Client: My target is a DUF309 domain-containing protein from an Acidobacteriota bacterium, possibly just one domain of it: MVLEDRSHDPKVLMAQGMDGLPENYLKGIELFNAGRFYECHEVLEEIWLRAEGTEREFLHALIQAAAALYHDQRGNLKGAEGVFIRAKRNFDSLPRIVMRLDIPGFVCLLEDYLAGTRRSGSIVNPPLIQLTDKNHD

My starting binder is this nanobody: QVQLQESGGGLVQAGGSLRLSCAASGTTIRRNETGWYRQAPGKEREFVATIYSDRNPFYADSVKGRFTISRDNAKNTVYLQMNSLKPEDTAVYYCAVVIDPFTDRLYWGQGTQVTVSS

Predicted structure:
């Protein structure tokens, strides 16, 4: 068992509560939660390029969510809103949970955050992703 | 270079039907979000329908049950079947595709005129 070098052991990375998820997906979630949205999209895009069906549509919408937050960080609130509207459409056609992400819950957090930023210019609760512990696929 | 070419517009009586086509080149619609938008005179361009990499179409409320989006991957073509047309459906209809989800840039066709007379 590798303790300090957990990033070099794929079995340990998968054992971080999310069995069967790609390493770049977990990395993308980490980057998203760190507010590093440009880097997030780069690692998710690698998976998205090879993905098909429901996973491809989900990753497309998740990359759009990162893009909306990237625009928001740069003060482009109109651009953020436009991208979010399209992301929401793509999320709407998906099952409730894809790749351990609760989609309605996440969309609600993202929508509330972007609405709050537009209204007050201050951040109350950033839209952090918490992957589910249970397999609801 | 991405190119989209719409066809199938025209003049039709209220209650009638039209089928629009959008032929794509320079990109593959099978793996990309592709859709239809429309713009009536003096109004902003509005969303009509979208279809993505599998068969999960999404529709604007104003067209649900009357319009059907579909595609032919072998012909790299997306369609919009418009039934029960109303005068308020009169607009220029544009095909659009999203190739890169992060830039989220829509690539547009030239548009095709649909006119619904009462």
């Amino acid at each position: 068992m590798v303790l300090e070098d957990r990033s070099h052991d794929p079995k340990v990375l998968m054992a971080q509560g999310m069995d069967g998820l790609p390493e770049n997906y977990l990395k993308g979630i980490e980057l998203f939660n760190a507010g590093r949205f440009y880097e997030c999209h780069e690692v998710l895009e690698e998976i998205w390029l090879r993905a098909e069906g429901t996973e491809r549509e989900f990753l497309h919408a998740l990359i759009q969510a990162a893009a909306a937050l990237y625009h928001d960080q740069r003060g482009n609130l109109k651009g953020a809103e436009g991208v979010f509207i399209r992301a929401k459409r793509n999320f709407d056609s998906l099952p409730r949970i894809v790749m351990r992400l609760d989609i309605p819950g996440f969309v609600c957090l993202l929508e509330d955050y972007l609405a709050g930023t537009r209204r007050s210019g201050s951040i109350v609760n950033p839209p952090l992703i918490q992957l589910t512990d249970k397999n609801h696929d | 270079q991405v190119q989209l070419q719409e066809s199938g517009g025209g003049l039709v009586q209220a209650g009638g039907s039209l089928r629009l086509s959008c032929a794509a080149s320079g990109t593959t619609i099978r793996r990309n979000e592709t859709g239809w938008y429309r713009q009536a005179p003096g109004k902003e361009r509005e969303f009509v329908a979208t279809i993505y990499s599998d068969r999960n179409p999404f529709y604007a409320d104003s067209v649900k049950g009357r319009f059907t989006i579909s595609r032919d991957n072998a012909k790299n073509t997306v369609y919009l079947q418009m039934n029960s047309l109303k005068p308020e459906d009169t607009a220029v209809y544009y095909c659009a595709v999203v190739i890169d989800p992060f830039t989220d840039r829509l690539y547009w066709g030239q548009g095709t005129q649909v006119t619904v007379s009462s």

How does it sit?

Consultant: The structures and binding outcomes here all come from computation, not measurement. Numbering runs sequentially along each chain, with no antibody scheme.

The nanobody lies across a mostly helical surface. In CDR3, P101 rests on target W48, H60 and I63, F102 sits among aromatic and aliphatic side chains, and D104 and L106 meet target R86. In CDR1, R30 and R31 pair with target E52. CDR2's Y52 hydrogen-bonds to target W48 and H60, while F58 and framework F47 lean on target R89.

Client: What does R30->Q do in the opening round?

Consultant: It is computed to be about neutral, so the starting design remains the parent, the design each swap builds on. Glutamine gives up the salt bridge to target E52 and finds no lasting partner. That bridge seems dispensable, perhaps because binder R31 also pairs with it.

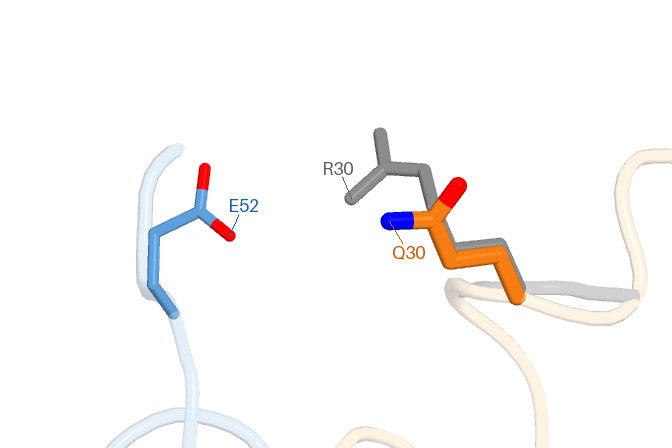
R30->Q beside target E52, with the old side chain gray, the new one orange and target residues blue. Throughout, dashed lines are the polar contacts of just the one model drawn; only those that persist from model to model count as bonds in the text.

Client: And P101->F?

Consultant: That swap is computed to be strongly unfavorable. Proline fits against target W48, H60 and I63, whereas the variant cannot be placed reliably. This spot may need a compact side chain, or proline's restraint on the CDR3 backbone.

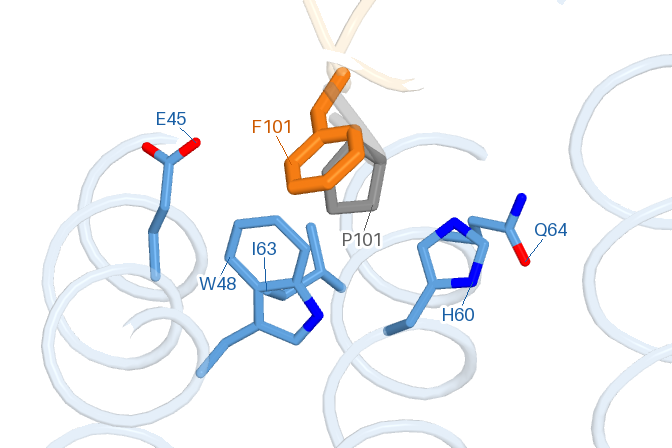
P101->F with target E45, W48, H60, I63 and Q64.

Client: What about E33->M?

Consultant: It is also computed to be highly unfavorable. The CDR1 glutamate hydrogen-bonds to target N90. With methionine there is no trustworthy pose, so the contacts cannot say whether the lost bond or the new side chain is responsible.

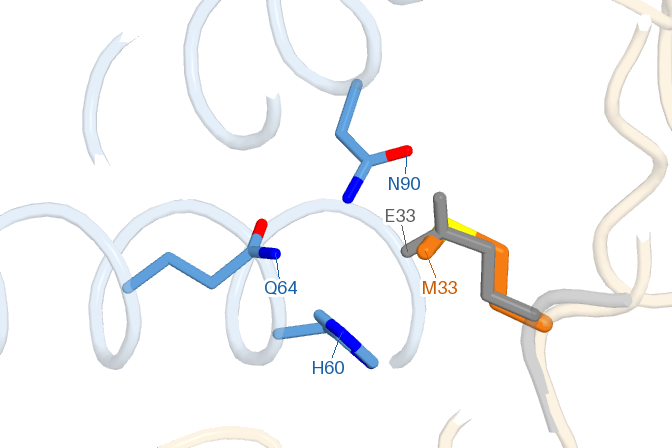
E33->M with target H60, Q64 and N90.

Client: How does S53->T + V98->D fare?

Consultant: The pair is computed to be strongly favorable and becomes the parent. In CDR2, serine only grazes target G53 and E57, while threonine presses on both and hydrogen-bonds to E57. In CDR3, aspartate keeps valine's contact with target H60 and adds hydrogen bonds to H60 and Q64. Both swaps plausibly satisfy polar groups on the target, but their contributions cannot be separated.

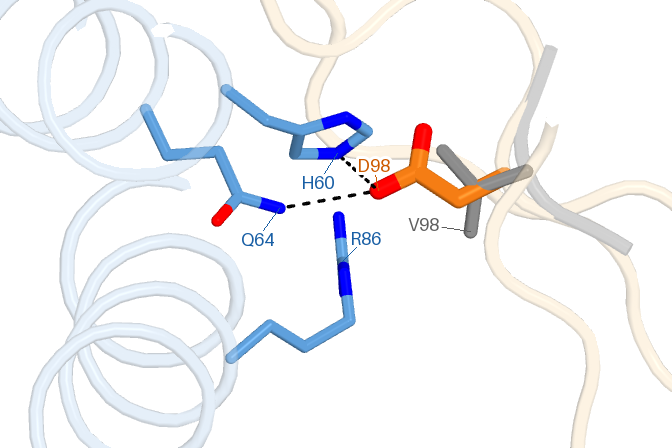
V98->D with target H60, Q64 and R86.

Client: What comes of Y52->W + T103->I?

Consultant: This round is computed to be very unfavorable. Tryptophan stays against target E57 and H60, but trades tyrosine's hydrogen bonds to target W48 and H60 for one to E57. Binder position 103 makes little contact either way. The bulkier ring may fit poorly, though isoleucine could share the blame.

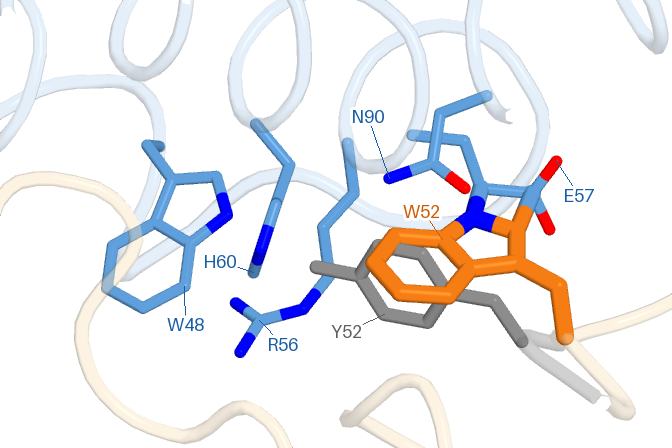
Y52->W with target W48, R56, E57, H60 and N90.

Client: And E33->D + F102->L?

Consultant: Together they are computed to be strongly unfavorable, and no dependable pose emerges. The parent's F102 nestles among target F37, Y38, H41, I63, A66, A67 and Y70, a pocket leucine may fill less well. The shorter aspartate might also miss target N90. Either swap could be the cause.

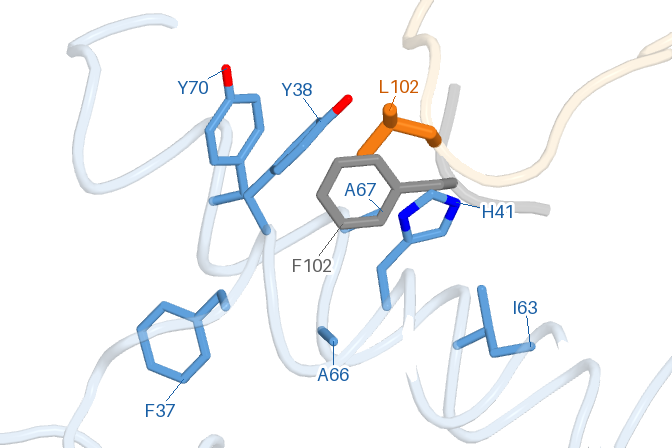
F102->L with target F37, Y38, H41, I63, A66, A67 and Y70.

Client: What about P101->L + L106->E?

Consultant: The computed effect is heavily unfavorable, with the binder's placement uncertain. The swaps remove the proline lying on target W48, H60 and I63 and the leucine lying on target R86. Glutamate could in principle pair with that arginine, but nothing shows it does. The result echoes P101->F without isolating proline's role.

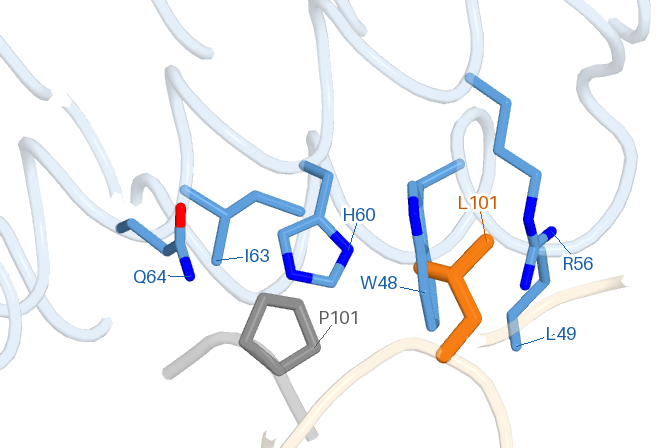
P101->L, laid onto the earlier design's pose, with target W48, L49, R56, H60, I63 and Q64.

Client: What does E33->P do?

Consultant: It is computed to be favorable and is carried forward. Proline gives up the hydrogen bond to target N90 and settles against target H60. Binder Y52 switches its hydrogen bonds from target W48 and H60 to N90 and the R89 backbone. So glutamate's bond is not essential, and a compact, rigid residue may suit this spot in a way flexible methionine does not.

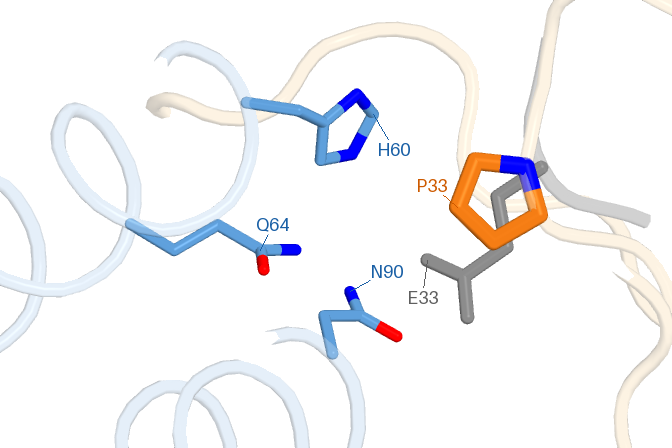
E33->P with target H60, Q64 and N90.

Client: How about D98->T + D104->S?

Consultant: That combination is computed to be sharply unfavorable and yields no reliable pose. In the parent, D98 hydrogen-bonds to target H60, Q64 and N90 and forms a salt bridge with R86, while binder D104 touches target H71 and G79. Removing two negative charges near that arginine probably unravels the polar network.

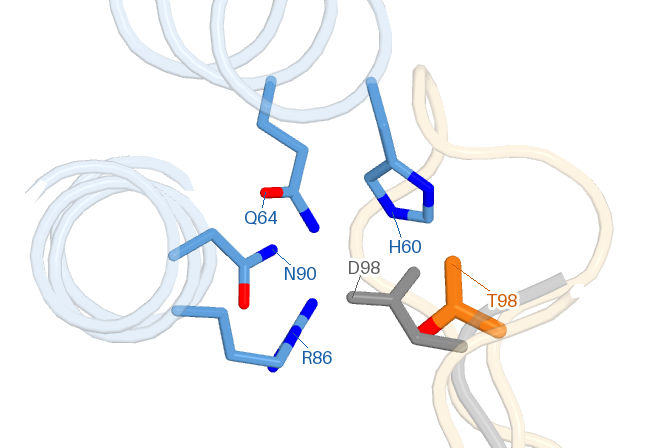
D98->T with target H60, Q64, R86 and N90.

Client: And P33->E + R55->G?

Consultant: This is computed to be unfavorable. The restored glutamate loses proline's contact with target H60. Binder R55, in CDR2, has a salt bridge to target E57 and hydrogen bonds to S93 and the backbone of N90 and D92; glycine keeps none of them. Both losses may count.

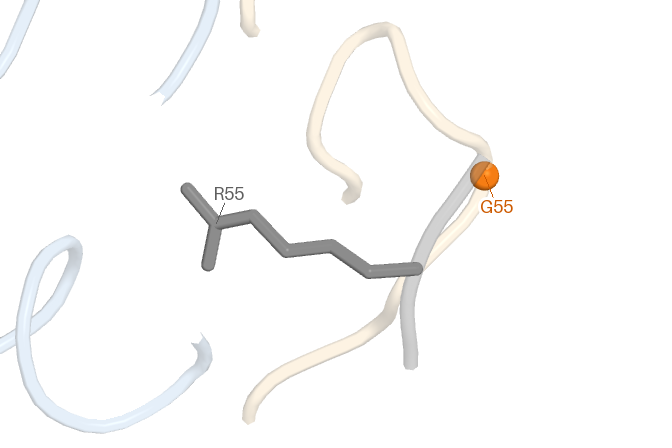
R55->G, with the old binder laid onto the new pose and no target residue near enough to draw.

Client: What happens with Y52->W + R55->L?

Consultant: The round is computed to be unfavorable. Tryptophan lies against target E57, H60 and N90 but lacks tyrosine's hydrogen bonds, and leucine holds none of arginine's contacts. Hydrophobic bulk seems a poor substitute for polar groups on this patch.

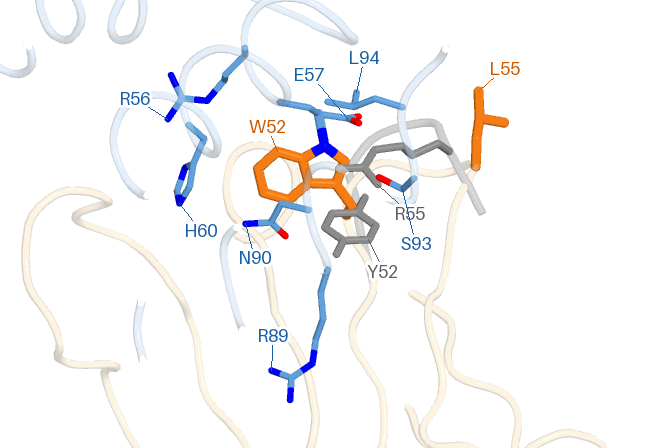
Y52->W + R55->L with target R56, E57, H60, R89, N90, S93 and L94.

Client: And F58->L + L106->F?

Consultant: These are computed to be unfavorable by a wide margin. Binder L58 still meets target R89 but no longer reaches D92, while binder F106 rests on target R86 just as leucine does. A few contacts shift elsewhere, but such modest changes do not readily explain so large a drop.

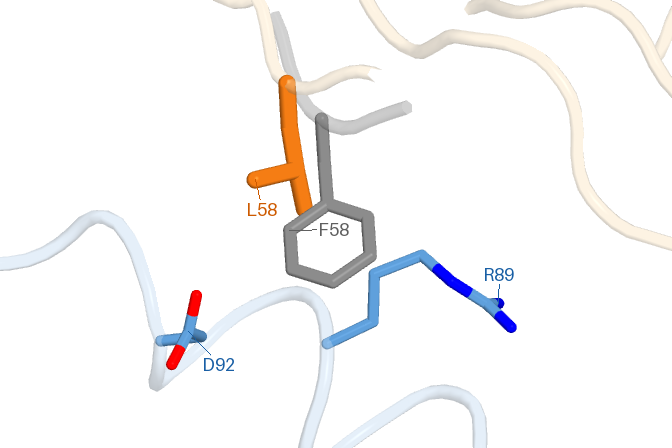
F58->L with target R89 and D92.

Client: What about R31->M + D104->H?

Consultant: The pair is computed to be strongly unfavorable. Methionine keeps the contacts with target R56 but loses arginine's salt bridge to target E52 and hydrogen bond to the L49 backbone. Histidine adds contact with target V83 and a backbone hydrogen bond to R86, yet removes a negative charge. The lost charges may outweigh those gains.

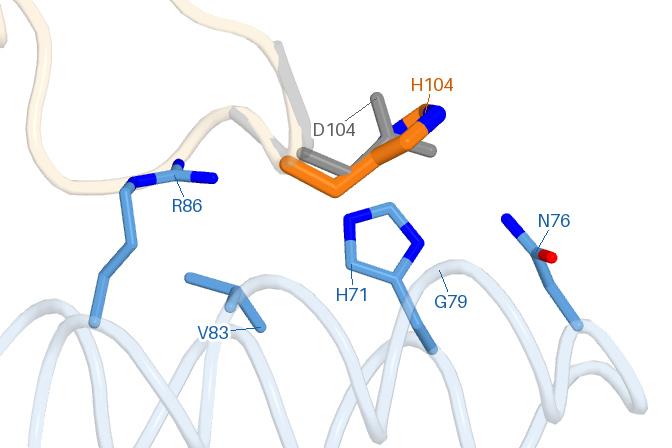
D104->H with target H71, N76, G79, V83 and R86.

Client: How does Y52->G + F102->Y come out?

Consultant: It is computed to be unfavorable. Glycine forfeits the hydrogen bonds to target R89 and N90, and binder R55 loses its salt bridge to target E57. Binder Y102 keeps phenylalanine's pocket contacts except target F37. The larger disruption is in CDR2, though that does not clear the added hydroxyl.

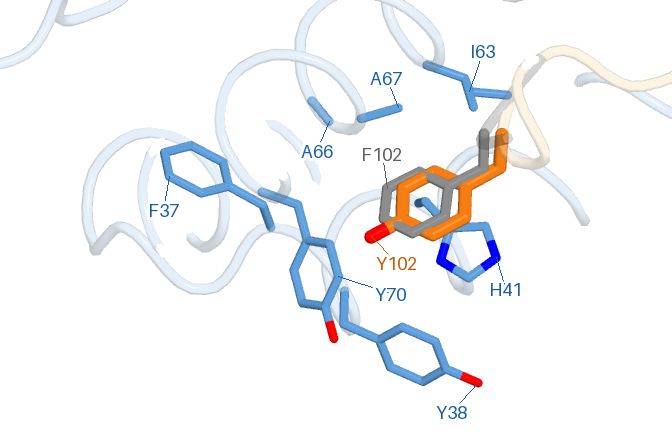
F102->Y with target F37, Y38, H41, I63, A66, A67 and Y70.

Client: And N32->Y + T103->S?

Consultant: This pair is computed to be favorable and joins the parent. In CDR1, asparagine only brushes target W48, whereas tyrosine lies against it. Serine's backbone hydrogen-bonds to target R86, which threonine hardly reaches. Binder Y52 also moves its hydrogen bonding back to target H60. Aromatic packing, a better-seated CDR3 or both could explain the gain.

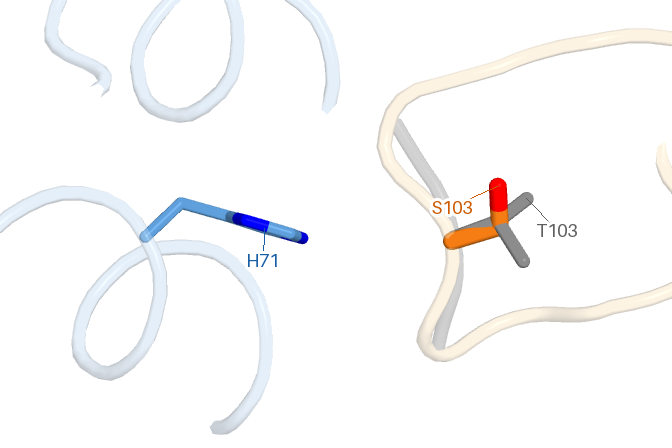
T103->S with target H71.

Client: Which design is best overall?

Consultant: The one carrying N32->Y + E33->P + S53->T + V98->D + T103->S. It is computed to be far more favorable than the start, with a confidently predicted interface. Its sequence is: QVQLQESGGGLVQAGGSLRLSCAASGTTIRRYPTGWYRQAPGKEREFVATIYTDRNPFYADSVKGRFTISRDNAKNTVYLQMNSLKPEDTAVYYCAVDIDPFSDRLYWGQGTQVTVSS

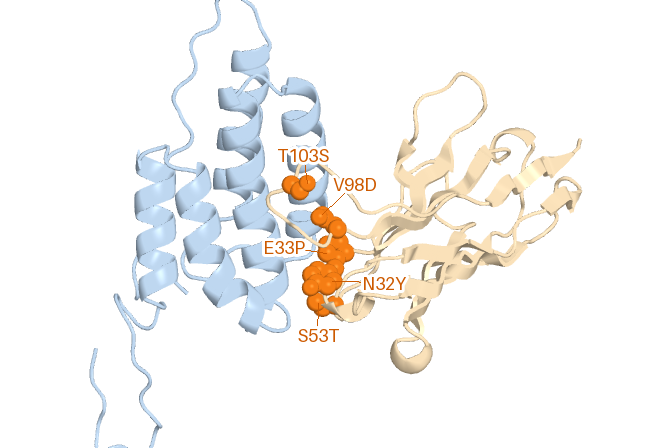
The whole final complex, with the target pale blue, the binder pale orange and side chains that differ from the start as orange spheres.

Client: So what does this target want from a binder?

Consultant: The predictions favor a nonpolar CDR3 tip, with proline at 101 against target W48, H60 and I63, and phenylalanine at 102 in the pocket around target Y38 and Y70. Around it they favor matched polar groups: aspartate at 98 for target Q64 and R86, arginine at 31 for target E52, and threonine at 53 and arginine at 55 for target E57. Proline at 33 and tyrosines at 32 and 52 cover target H60 and W48, while binder F58, S103, D104 and L106 complete the interface.

They disfavor bulk at binder position 101, methionine at 33, tryptophan or glycine at 52, and stripping charges from the interface, although binder R30 appears expendable. Only positions 30, 33 and 101 are tested alone, so the other preferences are inferences from paired swaps and modelled contacts.